# Substitutions in a nanobody against a Limosilactobacillus CSD domain-containing protein

The target is a CSD domain-containing protein from Limosilactobacillus: MNKMIGTVKNYDAAKGWGFITIKDEGDVFVHSRGIEKSSRRFMRPGAKVQLVVIPGARSKQAAHVRVIQ

The starting nanobody, numbered sequentially along its chain, is: QVQLVESGGGLVQPGGSLRLSCAASGFTFSKFLLTWVRQAPGKGPEWIADIWPDGESYRDDSTKGRFTISRDNAKNTLYLQMTSLKPEDTALYYCTAVQFDWSRARVLYDYRGPGTQVTVSS

Structure prediction before any mutation:
Amino acid sequence: MNKMIGTVKNYDAAKGWGFITIKDEGDVFVHSRGIEKSSRRFMRPGAKVQLVVIPGARSKQAAHVRVIQ
Amino acid sequence: QVQLVESGGGLVQPGGSLRLSCAASGFTFSKFLLTWVRQAPGKGPEWIADIWPDGESYRDDSTKGRFTISRDNAKNTLYLQMTSLKPEDTALYYCTAVQFDWSRARVLYDYRGPGTQVTVSS
Repeated sequence: MNKMIGTVKNYDAAKGWGFITIKDEGDVFVHSRGIEKSSRRFMRPGAKVQLVVIPGARSKQAAHVRVIQ
Repeated sequence: QVQLVESGGGLVQPGGSLRLSCAASGFTFSKFLLTWVRQAPGKGPEWIADIWPDGESYRDDSTKGRFTISRDNAKNTLYLQMTSLKPEDTALYYCTAVQFDWSRARVLYDYRGPGTQVTVSS
């Protein structure tokens, strides 16, 4: 589906993963490789992001994550 | 009792190789996402590589392919093969293990070892 807006719930660059809260979708897993490199340093709780949600065998996850605020 | 114990560190000359091991006990190793992290003096922790239960792995571009992560589920052991070592690779290397609760989109278990020191120096 299309690009969505979410809010970073948590992200730890040392661990390489986090969760993004999306209205009406709940919390969605994100791995660091799903985050645009230029946005990784801005992944703080409360940051607004643009993303797509990719279905997966284990769980849906965020991809093409870009910090917008 | 959950344990993660790293080994294989030590003093090595530039250009050398080391294989780090992370031996695990007290949890179902095959279900965990396993990660190598390093921390140099005066710096924050740096993600190196991880490997998923299905064997899918990812590593940081900054190591330029010199490090290879692997896991042996039969031995409950995670490995990091390091080659062409440089002084900037000097750090404490530790492993982490995480299991997610996918139905609730949260962490179920998150464990960390004490680390093994790698020192690359002439």

All structures and binding effects described here are computed predictions, not measurements.

## Trial 1: Glu56→Gly

Glu56, in CDR2 of the nanobody, makes no lasting contact with the target. For binding, Glu56→Gly is predicted to be harmful, so the starting design remains the parent sequence, the one on which the next trial builds.

Gly56 has no regular partner either, so direct contacts do not explain the loss. Glycine may loosen the loop, or the lost negative charge may matter near the target's arginines.

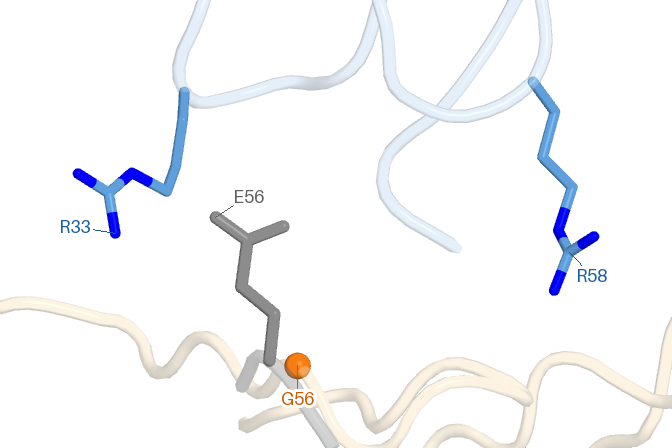
Glu56→Gly, with the old side chain in gray, the new residue in orange, and target Arg33 and Arg58 in blue. Dashes in these pictures mark polar contacts in a single prediction; the text goes by what most predictions agree on, which may be fewer bonds.

## Trial 2: Trp102→Tyr

Trp102, in CDR3, rests against Phe29, Arg58 and Ser59 of the target. Trp102→Tyr appears to impair predicted binding severely, and tryptophan stays.

The variant cannot be placed reliably on the target, so its contacts are unknown. Tyrosine's single ring plausibly covers too little of the surface that the indole spans.

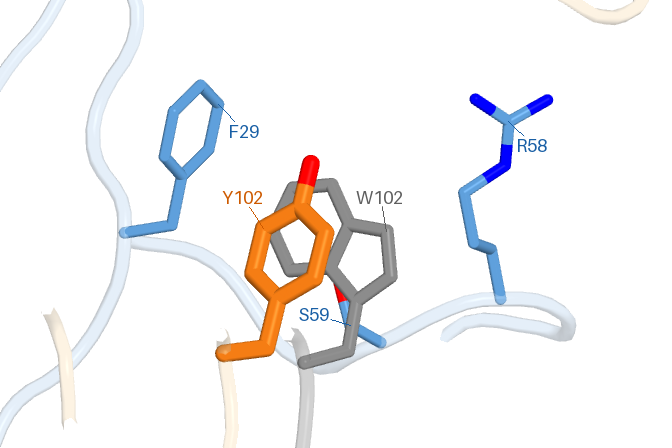
Trp102→Tyr beside target Phe29, Arg58 and Ser59.

## Trial 3: Asp110→Glu

Asp110, in CDR3, forms a salt bridge with target Lys15. In the presence of Asp110→Glu, modelled binding appears enhanced, and the substitution enters the parent sequence.

Glu110 keeps the salt bridge, while two framework contacts disappear: Val37 with target Ala14, and Trp47 with target Lys15. Glutamate carries the same charge on a side chain one carbon longer, which may let it meet the lysine in a more relaxed geometry.

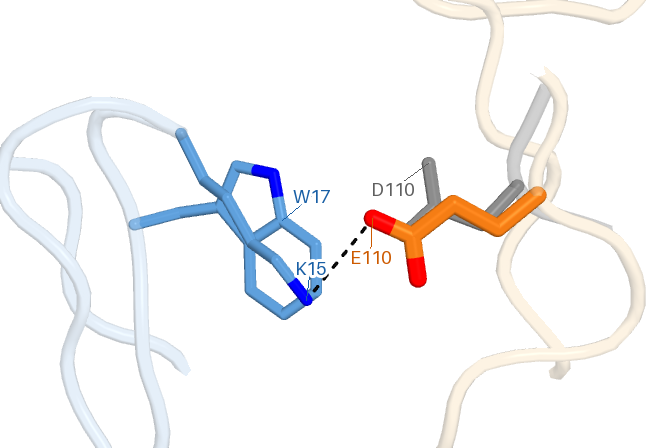
Asp110→Glu with target Lys15 and Trp17.

## Trial 4: Trp102→Tyr

With Glu110 in place, nanobody Trp102 still lies against target Phe29, Arg58 and Ser59. Taken on its own, Trp102→Tyr is predicted to disfavor binding strongly, and the parent sequence is unchanged.

Tyr102 reaches the same target residues, and nanobody Trp52 gains a contact with target His31. Touching the same partners need not mean fitting them equally well, and the smaller ring probably buries less surface.

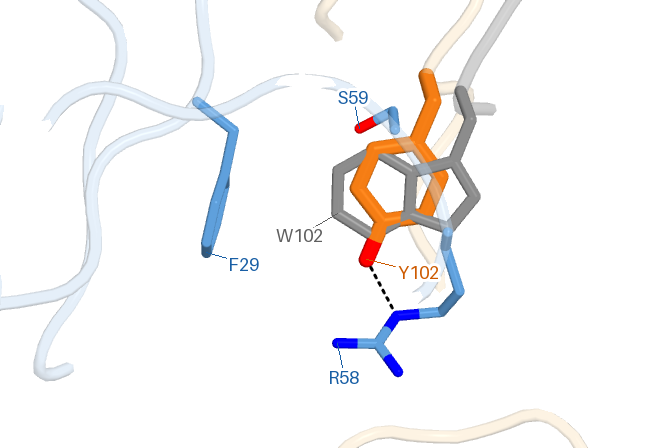
Trp102→Tyr among target residues Phe29, Arg58 and Ser59.

## Trial 5: Trp52→Arg

Trp52, in CDR2, leans on the target's Phe29 and Arg58. For computed binding, Trp52→Arg is very harmful, and it is discarded.

No dependable model of the complex emerges. A likely reason is that arginine removes a broad aromatic face while bringing a positive charge close to target Arg58, which would repel it.

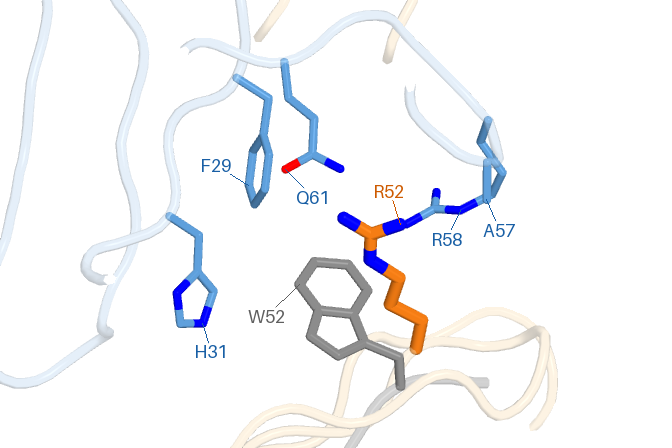
Trp52→Arg with target Phe29, His31, Ala57, Arg58 and Gln61.

## Trial 6: Ala105→Pro

Ala105, in CDR3, touches target Phe19 and Asp27. Ala105→Pro appears to improve predicted binding, and it joins Glu110 in the parent sequence.

Pro105 has the same partners, so no new contact accounts for the gain. Proline's ring restricts rotation of the backbone and may hold CDR3 closer to its bound shape. Its extra carbons could also sit more snugly against target Phe19.

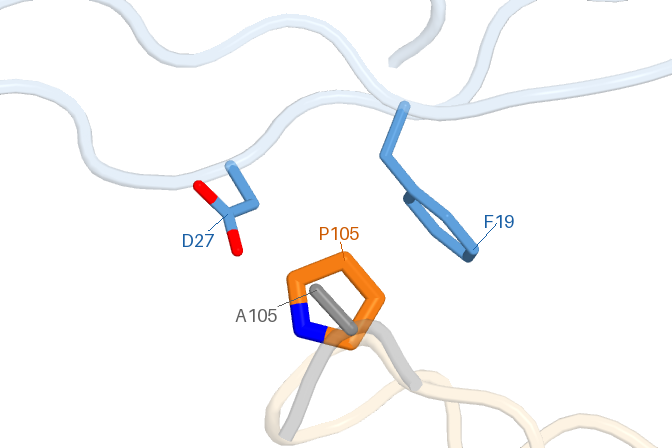
Ala105→Pro next to target Phe19 and Asp27.

## Trial 7: Phe100→Tyr

Phe100, in CDR3, sits against an aromatic cluster formed by target Trp17, Phe19 and Phe29. With Phe100→Tyr present, modelled binding appears greatly diminished, so phenylalanine is retained.

The variant's position on the target is too uncertain to assign contacts. Tyrosine adds only a hydroxyl, which suggests that the cluster has no room or no hydrogen-bond partner for it.

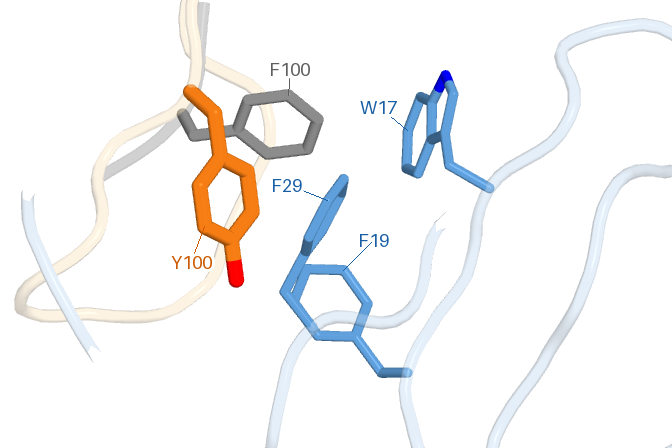
Phe100→Tyr with target Trp17, Phe19 and Phe29.

## Trial 8: Trp102→Tyr

In the CDR3 that now carries Pro105, Trp102 continues to contact target Phe29, Arg58 and Ser59. As the only change, Trp102→Tyr appears to disfavor computed binding heavily and is not kept.

Tyr102 touches target Arg58 and Ser59 but misses Phe29. Since tyrosine also fares poorly in trial 4, where that contact survives, the indole's overall size and shape probably matter more than any one partner.

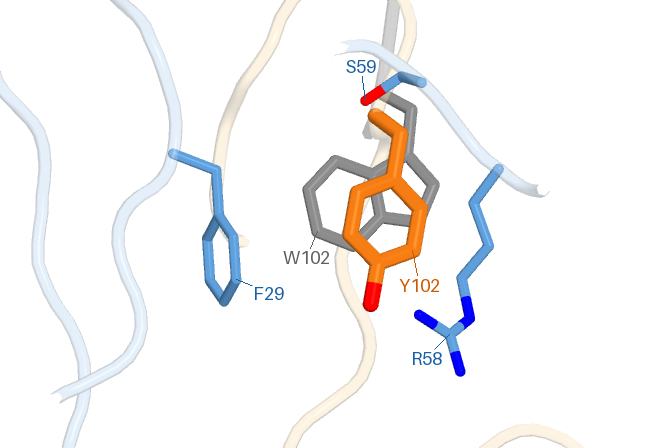
Trp102→Tyr shown with Phe29, Arg58 and Ser59 of the target.

## Trial 9: Thr35→Ile

Thr35, in CDR1, only grazes target Lys15. For binding to the target, Thr35→Ile is predicted to be very harmful, and threonine stays.

Ile35 brushes target Lys15 and Trp17 without settling against either, which does little to explain so large a loss. The position may be too confined for a bigger residue, or threonine's hydroxyl may support the local structure.

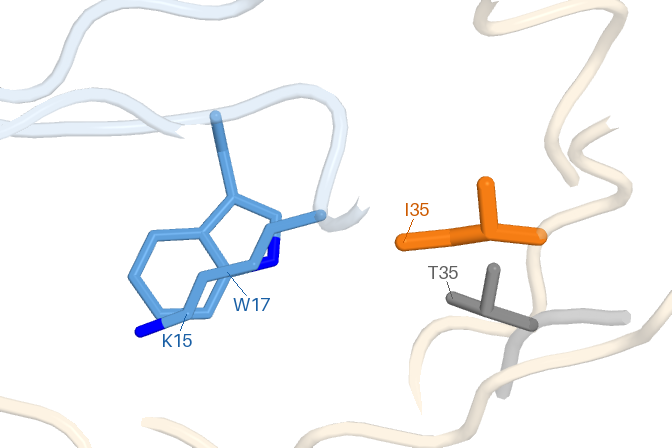
Thr35→Ile near target Lys15 and Trp17.

## Trial 10: Tyr58→Asn

The nanobody's Tyr58, in CDR2, lies along target Arg33 and forms a hydrogen bond with it. Tyr58→Asn appears to improve modelled binding, so the parent sequence now carries Asn58, Pro105 and Glu110.

Asn58 retains a hydrogen bond to target Arg33 and rests against target His31. Nearby, nanobody Glu56 gains a salt bridge with the same arginine. The compact amide may leave room for this charge pair, an example of how a substitution can act through a neighbor.

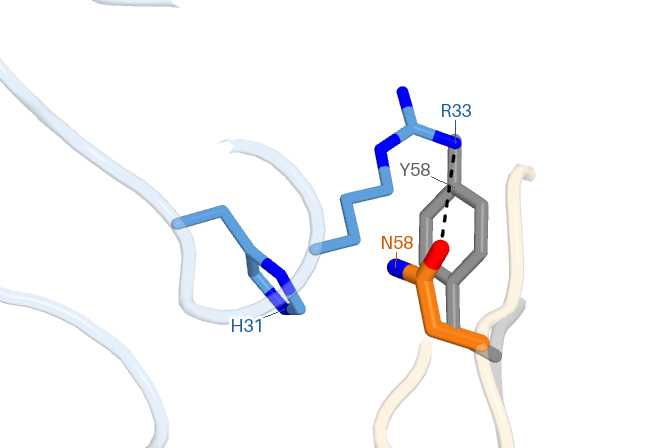
Tyr58→Asn with target His31 and Arg33.

## Trial 11: Phe100→Pro

The ring of Phe100 in CDR3 contacts target Trp17, Phe19 and Phe29. In the presence of Phe100→Pro, predicted binding appears sharply diminished, and the parent sequence stands.

No trustworthy bound arrangement is found. Proline probably cannot fill the space left by the phenyl ring, and its backbone restraint may distort this part of the loop.

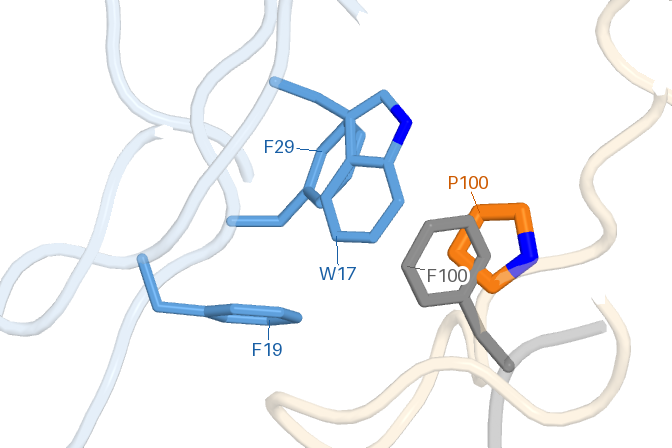
Phe100→Pro beside target Trp17, Phe19 and Phe29.

## Trial 12: Trp102→Val

The indole of Trp102 in CDR3 spans target Phe29, Arg58 and Ser59. By itself, Trp102→Val is computed to disfavor binding strongly, so it is set aside.

Val102 reaches only target Arg58. Nanobody Glu56 also loses a salt bridge with that arginine, although framework Val37 regains its contact with target Ala14. As with tyrosine, the likely problem is a side chain too small for the patch.

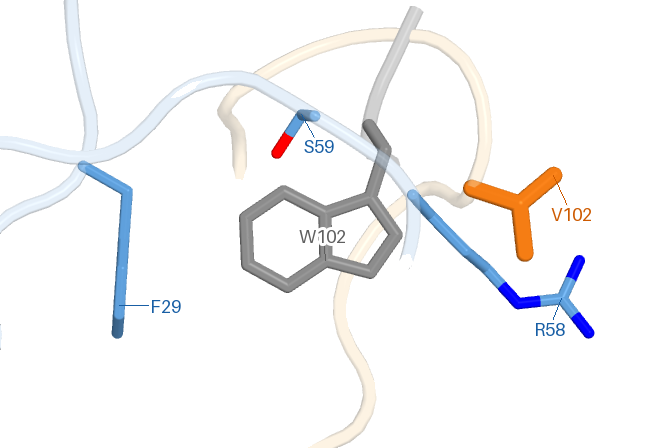
Trp102→Val with target Phe29, Arg58 and Ser59.

## Trial 13: Phe100→Gln

Phe100→Gln puts a polar amide where the CDR3 phenyl ring meets target Trp17, Phe19 and Phe29. For modelled binding, the substitution is very harmful, and Phe100 remains.

The complex is too uncertain for new contacts to be read. Burying an amide among aromatic rings would probably cost it hydrogen bonds to water and return little in packing.

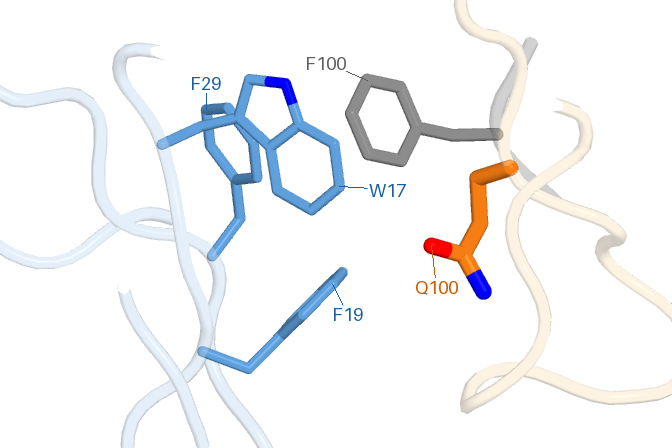
Phe100→Gln, with the variant overlaid on the parent's pose, beside target Trp17, Phe19 and Phe29.

## Trial 14: Thr35→Trp

In the current parent sequence, Thr35 of CDR1 makes only glancing contact with target Ala14 and Lys15. Thr35→Trp appears to impair computed binding greatly and is not adopted.

Trp35 forms a hydrogen bond to the backbone of target Ala14 and presses against target Lys15 and Trp17. Added contacts can come at a price: accommodating the bulky indole may strain the surrounding interface.

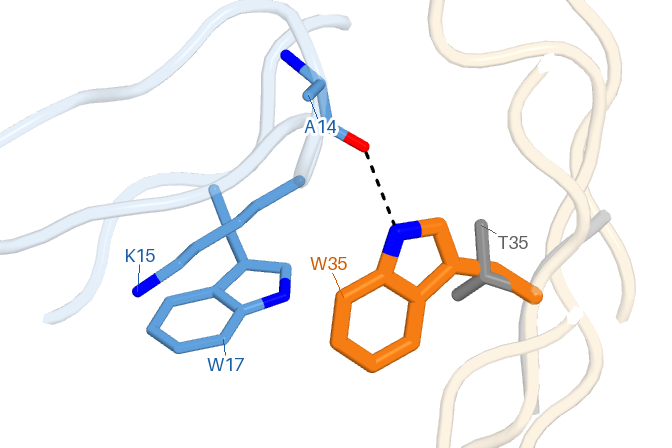
Thr35→Trp with target Ala14, Lys15 and Trp17.

## Trial 15: Thr35→Gln

Thr35→Gln places a longer polar side chain where the CDR1 threonine skims target Ala14 and Lys15. In its presence, predicted binding appears diminished, and threonine is kept.

Gln35 forms a hydrogen bond to the backbone of target Lys15. The loss is milder than with isoleucine or tryptophan, perhaps because a flexible, polar chain adapts more easily. All three are larger than threonine, which is consistent with limited space.

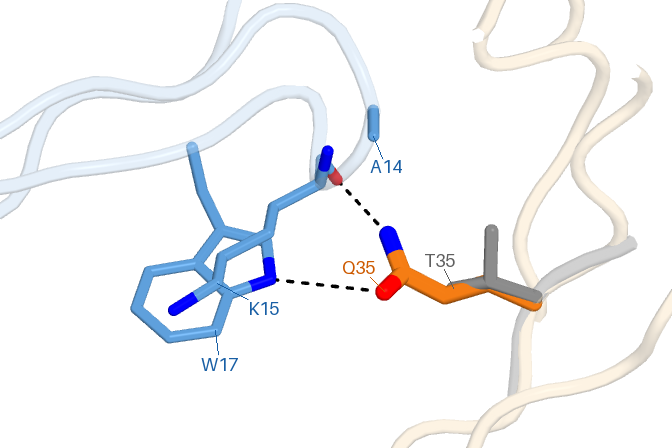
Thr35→Gln near target Ala14, Lys15 and Trp17.

## Trial 16: Phe100→Met

Phe100→Met exchanges the CDR3 ring that contacts target Trp17, Phe19 and Phe29 for a flexible hydrophobic chain. Taken on its own, it is predicted to disfavor binding strongly, and the parent sequence keeps Phe100.

Met100 touches the same aromatic residues, and nanobody Trp52 picks up target His31. Hydrophobicity alone seems insufficient, so the cluster probably prefers a flat, rigid, nonpolar ring.

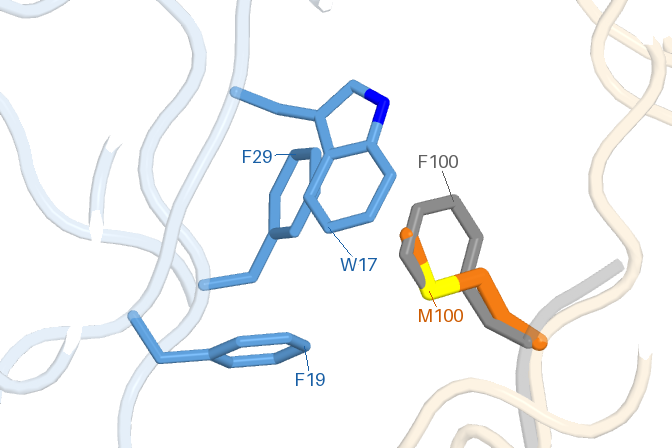
Phe100→Met among target Trp17, Phe19 and Phe29.

## The resulting design: Tyr58→Asn, Ala105→Pro and Asp110→Glu

The best design overall combines these three substitutions and is predicted to bind far better than the starting nanobody.

Its sequence is: QVQLVESGGGLVQPGGSLRLSCAASGFTFSKFLLTWVRQAPGKGPEWIADIWPDGESNRDDSTKGRFTISRDNAKNTLYLQMTSLKPEDTALYYCTAVQFDWSRPRVLYEYRGPGTQVTVSS

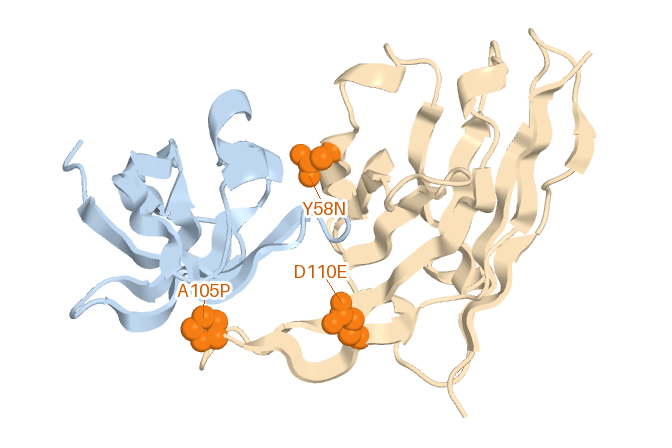
The whole final complex, with the target in pale blue, the nanobody in pale orange, and the side chains of Asn58, Pro105 and Glu110 as orange spheres.

## What this target wants from a binder

The predictions favor an aromatic core. Nanobody Phe100 meets target Trp17, Phe19 and Phe29, while nanobody Trp52 and Trp102 cover target Phe29 and Arg58. Beside them, proline is preferred to alanine at nanobody position 105. Nanobody Pro45, Trp47, Val98 and Val107 add packing, though no trial tests them.

Around this core, the models pair acidic nanobody residues with basic target residues: Glu110 with Lys15, Glu56 with Arg33 and Arg58, and the untested Asp54 and Asp61 with Arg58 and Lys37, respectively. Nanobody position 58 does better with a compact asparagine that keeps the hydrogen bond to target Arg33.

Within the nanobody, the predictions argue against smaller residues at 102, arginine at 52, glycine at 56 and larger residues at 35, even when they add contacts. At position 100 they favor phenylalanine over every replacement tried, including the chemically similar tyrosine and methionine.